An arginine jutting from a helix is the most distinctive residue of this site on 8-oxo-dGTP diphosphatase from an Omnitrophica bacterium. An isoleucine sits a turn away, and strands and loops border the helix. The binder was a 122-residue nanobody. Every structure and binding effect described here was predicted by computation, not measured.

Target sequence: MKSATAGVIWDQDQVLIAKRRKDEYWEFPGGKIEPGESAQECLIREIREELSISIRIEEYLARIQGRFRGRDMDLHAFHAVWVAGDLDLSVHTEVRRIDPLELPQYRFIHEDREIVKIIKP

Starting nanobody: QVQLQESGGGLVQAGGSLRLSCAVSGSNFRILTVDWYRQAPGKQRELVASLVGSGSALYADSVKGRFTITRDNAKNTVYLQMNSLKPEDTAVYYCHAQAISRDDPNATYFYWGQGTQVTVSS

Co-folded model of the target and the binder:
Amino acid sequence: MKSATAGVIWDQDQVLIAKRRKDEYWEFPGGKIEPGESAQECLIREIREELSISIRIEEYLARIQGRFRGRDMDLHAFHAVWVAGDLDLSVHTEVRRIDPLELPQYRFIHEDREIVKIIKP
Amino acid sequence: QVQLQESGGGLVQAGGSLRLSCAVSGSNFRILTVDWYRQAPGKQRELVASLVGSGSALYADSVKGRFTITRDNAKNTVYLQMNSLKPEDTAVYYCHAQAISRDDPNATYFYWGQGTQVTVSS
């Protein structure tokens, strides 16, 4: 089973969401966990690589498991805080800081819709 | 449990250099990041430099080009080389680590050193 991680990253009262280049759906940024890597290590590494920022992981949010388009999904989600750095995107076409009340206005990839349900006010 | 021991602070004239050290010790934890923060009197603590396990570094704008964070894995020590120091760099510098325990891999733990004073005179 391939596991992945996603970060619900806060800048004060706003959450970061990122638009994928591949299909232009929105996601909480993260990536696939590599062999020998914890989910937290993966998230910190992916965020540094993809967004060029430093985060502090505050809380494990959820483990989301299921099946989508014939593939097993195992997603570890975390609350994190943007500590430093200026956004410099390497893989996404756009990143937005949004009020969580705006989350329903965005079309998220399937697995991240479960995260939206958990964090939506 | 993780322990962090800073050293290398002191008094230096503007334009000078210092190297801070953060010795990291502990067992049953995996270190995610080792960072340097600083706090000047009357100000909030701010991130100065951050180093992830892969070696990628990030710096506050106020220190870019002057400060360098590095790691010596053999000594389990993280360094902050501070060049071209300014009076505005005067602060207590703290080493900080994010870590996870092998006993509770879903929880993230934060550790702070005691801090080391850096004073830059004009």
């Amino acid at each position: 089973m391939k596991s992945a991680t996603a970060g619900v990253i806060w800048d004060q009262d706003q959450v970061l969401i990122a638009k994928r280049r591949k299909d232009e759906y929105w996601e909480f940024p993260g990536g696939k966990i590599e062999p020998g890597e914890s989910a937290q290590e993966c998230l910190i590494r992916e965020i540094r690589e993809e967004l060029s920022i430093s985060i502090r992981i505050e809380e494990y949010l959820a483990r989301i498991q299921g099946r989508f388009r014939g593939r097993d999904m195992d997603l570890h989600a975390f609350h994190a805080v943007w500590v430093a750095g200026d956004l410099d995107l390497s893989v996404h076409t756009e990143v937005r800081r949004i009020d969580p009340l705006e989350l329903p206005q965005y079309r998220f990839i399937h697995e991240d819709r479960e995260i939206v349900k958990i964090i939506k006010p | 449990q993780v322990q962090l021991q800073e050293s290398g602070g002191g008094l230096v004239q503007a334009g000078g250099s210092l190297r801070l050290s953060c010795a990291v010790s502990g067992s049953n934890f995996r270190i995610l990041t080792v960072d340097w923060y600083r706090q000047a009197p009357g100000k909030q603590r701010e991130l100065v430099a951050s180093l992830v396990g892969s070696g990628s570094a990030l710096y506050a704008d106020s220190v870019k080009g002057r400060f360098t964070i590095t790691r010596d894995n053999a000594k389990n020590t993280v360094y902050l080389q501070m060049n071209s120091l300014k009076p505005e760099d005067t602060a207590v510098y703290y080493c900080h680590a994010q870590a996870i325990s092998r006993d509770d891999p879903n929880a993230t733990y934060f550790y702070w050193g005691q801090g080391t004073q850096v004073t830059v005179s004009s």

Numbering runs sequentially along each chain, not by an antibody scheme.

## Design 1: L58T

In CDR2, binder L58 rested against the target's R48, I53 and G85. With L58T, predicted binding came out weaker than for the starting design, which stayed as the working design. The variant had no reliable pose, so its contacts could not be read. Threonine is shorter and more polar, and may have left this patch poorly covered.

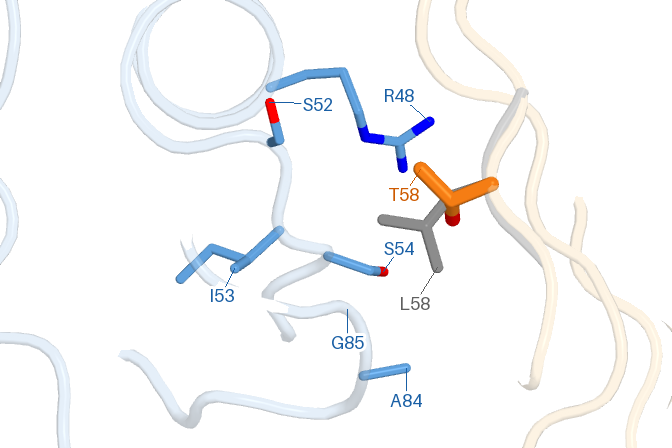
L58T overlaid on the earlier pose near target R48, I53 and G85, with the old side chain gray, the new one orange and target residues blue. Each close-up shows one of several predicted models, with close polar atoms joined by dashes; the discussion ignores those that don't recur across predictions.

## Design 2: I31Y and F110W

Binder I31 in CDR1 only grazed target E41, while F110 in CDR3 lay against target R56. For I31Y with F110W, the predicted verdict was unfavorable, and neither was kept. The model could not place this binder with confidence. Both edits added bulk, but crowding is only a guess, and the blame cannot be divided.

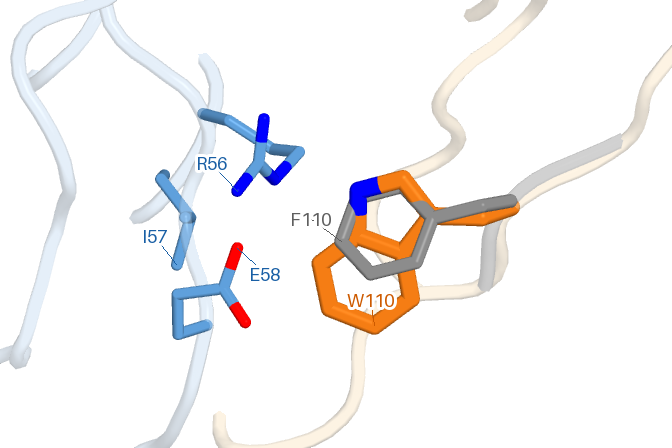
F110W overlaid on the earlier pose beside target R56, I57 and E58.

## Design 3: V52I

Binder V52 in CDR2 touched only I44 on the target helix. Here V52I raised predicted binding by a large margin and gave the new working design. The isoleucine kept I44 and also reached target R45 and R48. Arginine has a greasy stalk below its charged tip, and the extra carbon probably filled space between those stalks and I44.

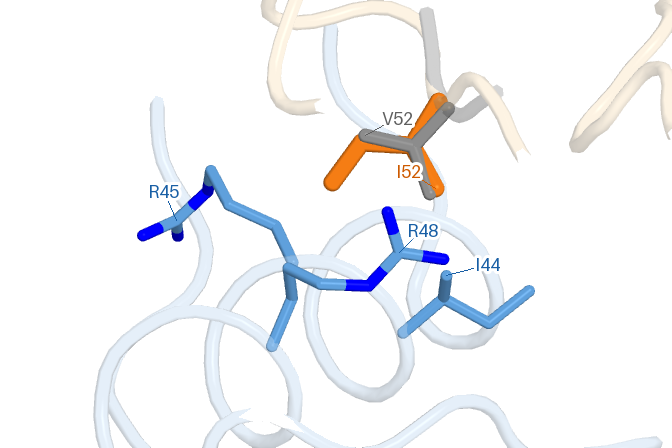
V52I with target I44, R45 and R48.

## Design 4: T33E

Binder T33 in CDR1 also leaned on target I44. With T33E, computed binding came out stronger than for the working design, and the edit was carried forward.

The glutamate formed a salt bridge with target R48 and a hydrogen bond to target S54. Elsewhere, binder R30 stopped packing against target E41, and binder S50 lost a backbone hydrogen bond to R48. Pairing the arginine's charge apparently outweighed those losses.

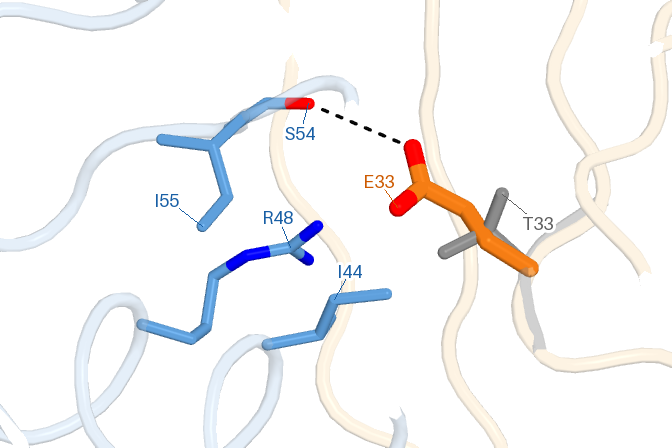
T33E among target I44, R48, S54 and I55.

## Design 5: L32P, S50L and A57G

Binder L32 in CDR1 covered target E41 and I44. In CDR2, S50 hydrogen-bonded to target R48, and A57 brushed the same arginine. The combination of L32P, S50L and A57G worsened predicted binding severely and was dropped.

No dependable pose emerged. Proline restricts the backbone, leucine cannot replace a hydroxyl's hydrogen bond, and glycine adds flexibility, so any of them could have contributed.

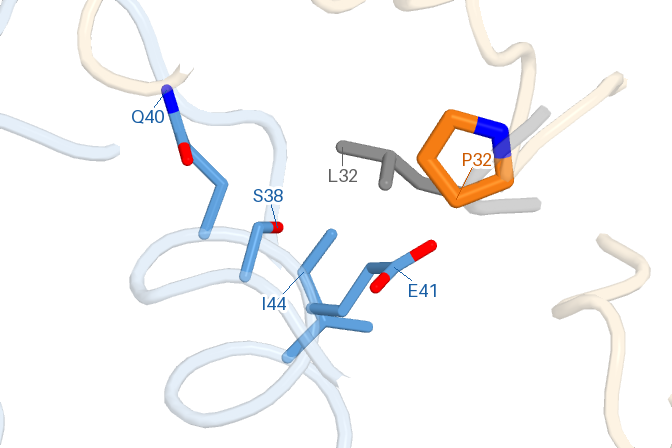
L32P near target S38, Q40, E41 and I44.

## Design 6: N28G and A57T

Binder N28 in CDR1 had no lasting contact with the target, and A57 was at the fringe of target R48. Looking at N28G and A57T together, the computed verdict was favorable, and both joined the working design. G28 still made no steady contact and T57 still only skimmed R48, so the contacts do not explain the gain.

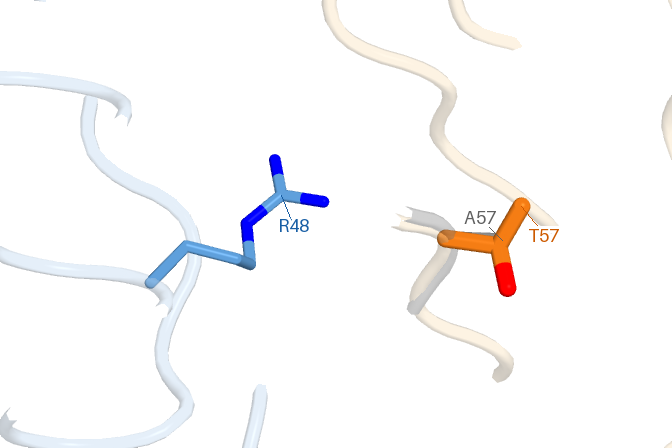
A57T beside target R48.

## Design 7: L32I and I100Y

Binder L32 now lay across target Q40, E41 and I44, and I100 in CDR3 also met Q40. Here L32I with I100Y lowered predicted binding sharply, so both were discarded.

I32 retained E41 and I44 but lost Q40, while Y100 touched Q40 and target S38. Isoleucine branches closer to the backbone than leucine and may have fitted the helix less well, though the bulky tyrosine could equally have been responsible.

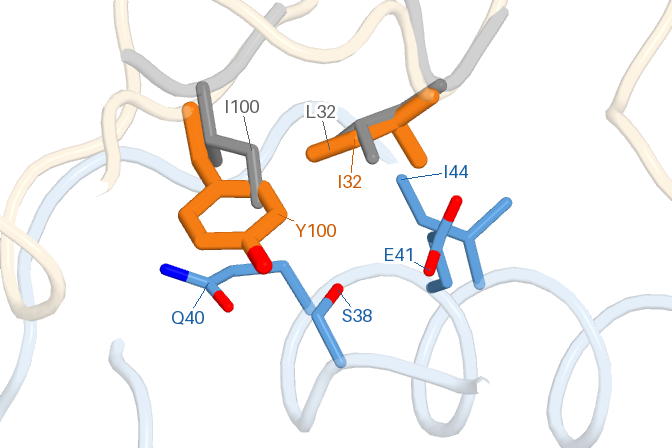
L32I and I100Y with target S38, Q40, E41 and I44.

## Design 8: G53S and N106G

Binder G53 in CDR2 made no consistent target contact, and N106 in CDR3 sat against target Y60. With G53S and N106G, modelled binding came out about equal to the working design, which was left unchanged.

S53 gained a hydrogen bond to target E41, G106 only brushed target Q40 and Y60, and binder L58 lost touch with target G85. The new bond and the lost packing may have cancelled out.

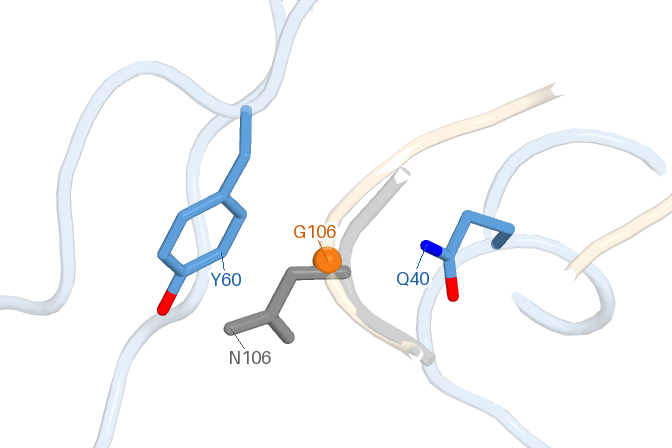
N106G near target Q40 and Y60.

## Design 9: S54W and T108F

Binder S54 in CDR2 nestled against target R45, while T108 in CDR3 made glancing contact with target Q40 and I57. Together, S54W and T108F greatly worsened predicted binding and were not kept. The pose was too uncertain to interpret. Large rings replaced small polar groups at both positions, and one or both may have lacked room.

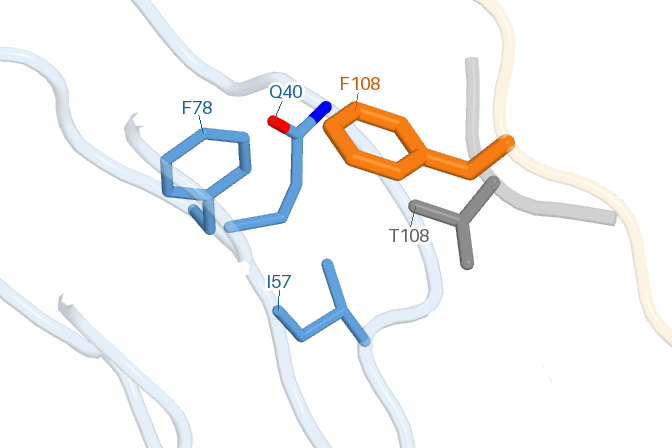
T108F overlaid on the earlier pose near target Q40, I57 and F78.

## Design 10: L58Q

By this point binder L58 contacted target R48, I53, S54 and G85. For L58Q, the predicted verdict was strongly unfavorable, and leucine stayed. The model found no trustworthy pose. Glutamine has the reach that threonine lacked, yet both lost ground, which suggests that this patch needs leucine's nonpolar shape and not merely length.

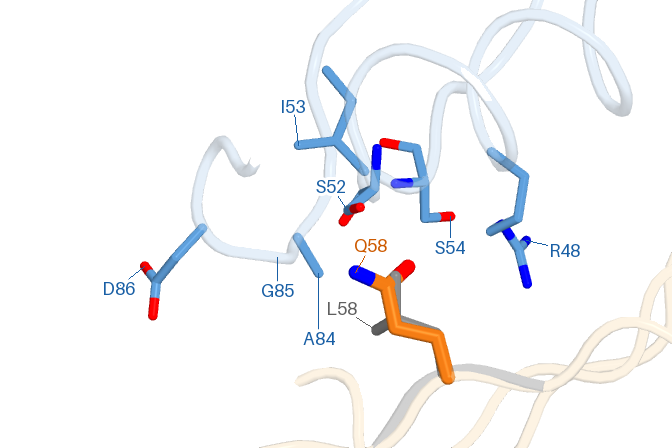
L58Q overlaid on the earlier pose among target residues including R48, I53, S54 and G85.

## Design 11: S50D, S56A and A107I

Binder S50 hydrogen-bonded to target R48, which binder S56 in CDR2 only grazed. A107 in CDR3 lightly touched target Q40. Here S50D, S56A and A107I lowered computed binding steeply, and all were dropped.

D50 made a salt bridge with R48 and a hydrogen bond to target S54, but binder E33 lost those very interactions, and binder L32 came off target I44. A56 remained marginal and I107 had no steady contact. New packing of binder Y37 on target V83 and binder F110 on target E58 did not compensate. The aspartate may simply have competed with E33 for the arginine, although no edit was isolated.

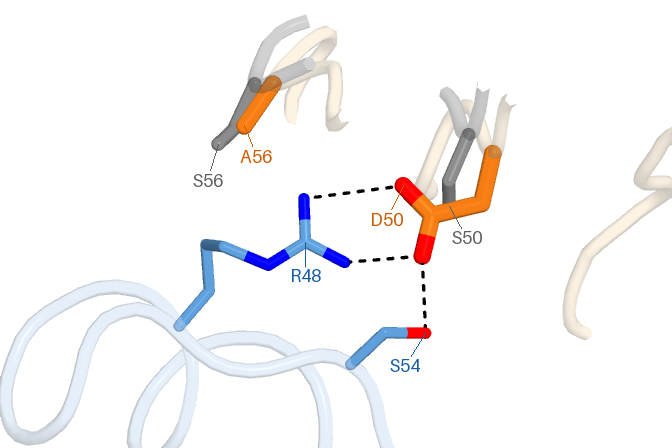
S50D and S56A with target R48 and S54.

## Design 12: G53S, N106G and F110K

Binder G53 still lacked a steady partner, N106 rested on target Y60, and F110 on target R56. With G53S, N106G and F110K, predicted binding came out stronger than for the working design, and all three were adopted.

K110 kept the packing on R56 and added a hydrogen bond to the backbone of target I57. S53 both bonded to and packed against target E41, while G106 barely reached target Q40 and Y60. Framework Y37 gained target V83, and binder E33 lost its bond to target S54.

Since the other two edits were neutral in design 8, lysine probably made the difference, at least in their company. Its flexible chain can lie along R56 and still offer an amine to a backbone carbonyl, which phenylalanine and tryptophan cannot do.

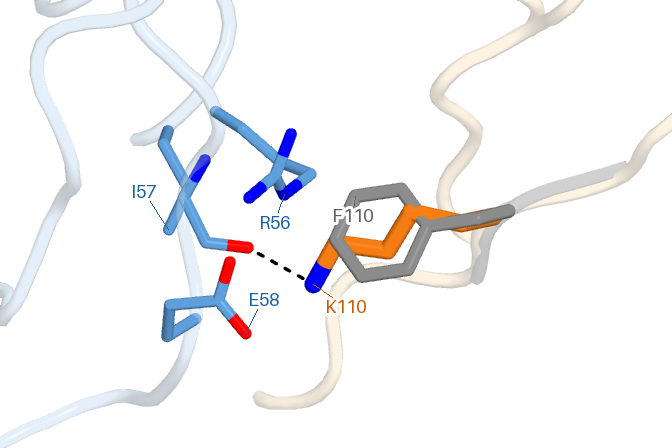
F110K with target R56, I57 and E58.

## Design 13: L32F

Binder L32 spanned target Q40, E41 and I44. The single edit L32F made predicted binding much worse and was rejected.

F32 touched the same residues, but binder Q98 lost its hydrogen bond to the backbone of target I55, while binder T108 gained one to Q40. The ring may have nudged CDR3 out of position. A close fit to leucine's shape would also be consistent with the proline and isoleucine designs.

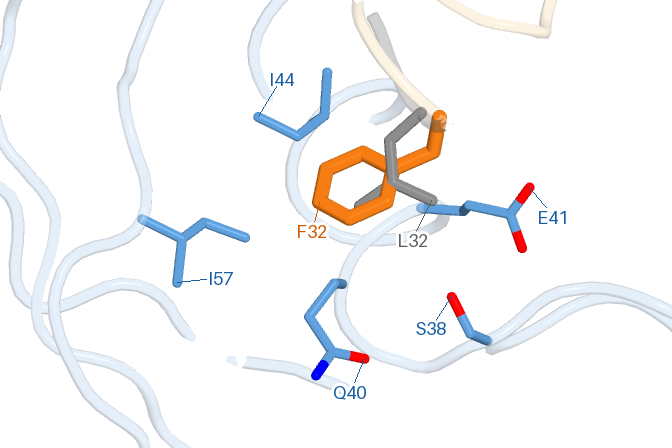
L32F with target S38, Q40, E41, I44 and I57.

## Design 14: I52V and G106T

Binder I52 sat against target I44, R45 and R48, and G106 hardly touched target Q40 and Y60. Looking at I52V with G106T, the modelled verdict was heavily unfavorable, so the working design stood.

V52 reached only I44, and binder S53 lost its bond to target E41. T106 packed against Y60, and binder T108 bonded to Q40. Because design 3 isolated the reverse swap, valine is the likelier cause, though threonine may have contributed.

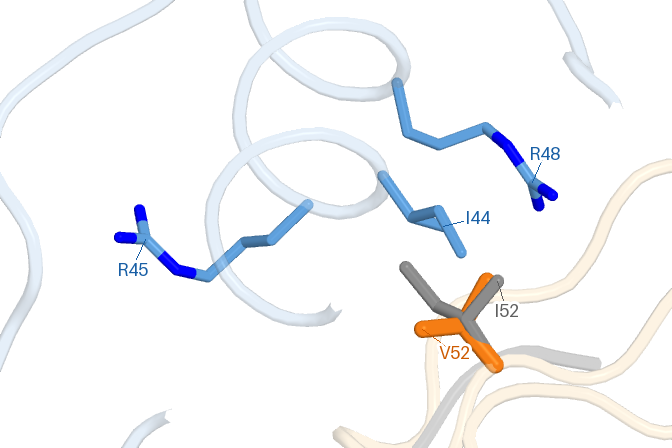
I52V with target I44, R45 and R48.

## Design 15: S50E and S56E

Binder S50 held its hydrogen bond to target R48, with binder S56 at that arginine's edge. Here S50E and S56E lowered predicted binding markedly and were not retained. No convincing pose was found. With binder E33 already paired to R48, further acids may have crowded the spot and repelled one another.

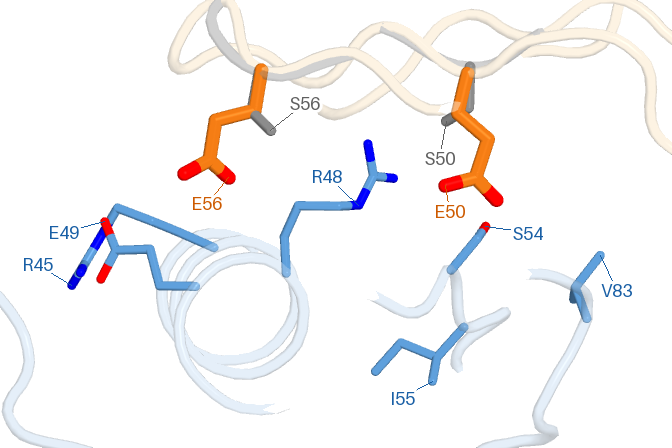
S50E and S56E overlaid on the earlier pose near target residues including R45, R48, E49 and S54.

Design 12 was the best overall, with a confidently modelled interface and far better predicted binding than the start. It carried N28G, T33E, V52I, G53S, A57T, N106G and F110K.

Final nanobody: QVQLQESGGGLVQAGGSLRLSCAVSGSGFRILEVDWYRQAPGKQRELVASLISSGSTLYADSVKGRFTITRDNAKNTVYLQMNSLKPEDTAVYYCHAQAISRDDPGATYKYWGQGTQVTVSS

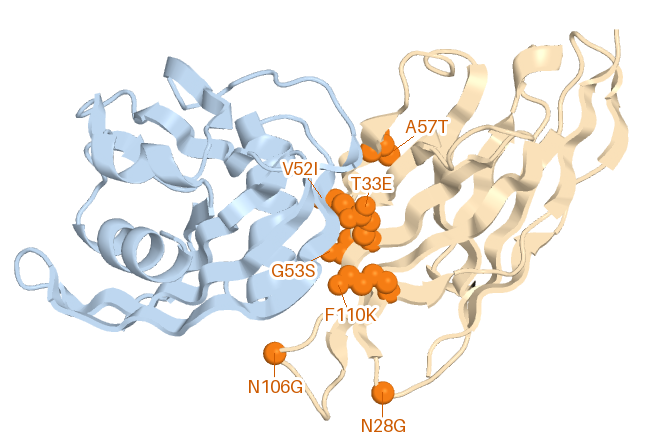
The whole final complex, with the target pale blue, the binder pale orange and side chains that differ from the start as orange spheres.

For this target, the predictions favor well-fitted aliphatic side chains along the helix: binder L32 over target Q40, E41 and I44, binder I52 against target I44, R45 and R48, and binder L58 between target R48 and the stretch around I53. They favor one acid for R48, at binder position 33, with a small neutral serine at 50. Along the target's I55 to I57 strand, they favor side chains that hydrogen-bond to backbone, namely binder Q98 and K110. Binder R30 and S53 supplied polar partners for target E41, though neither was varied alone.

The predictions argue against polar residues at binder 58, a shorter side chain at 52 and a ring at 32. With less certainty, since these edits came in groups, they also discourage extra acids around target R48 and bulky aromatics at the other binder positions tried.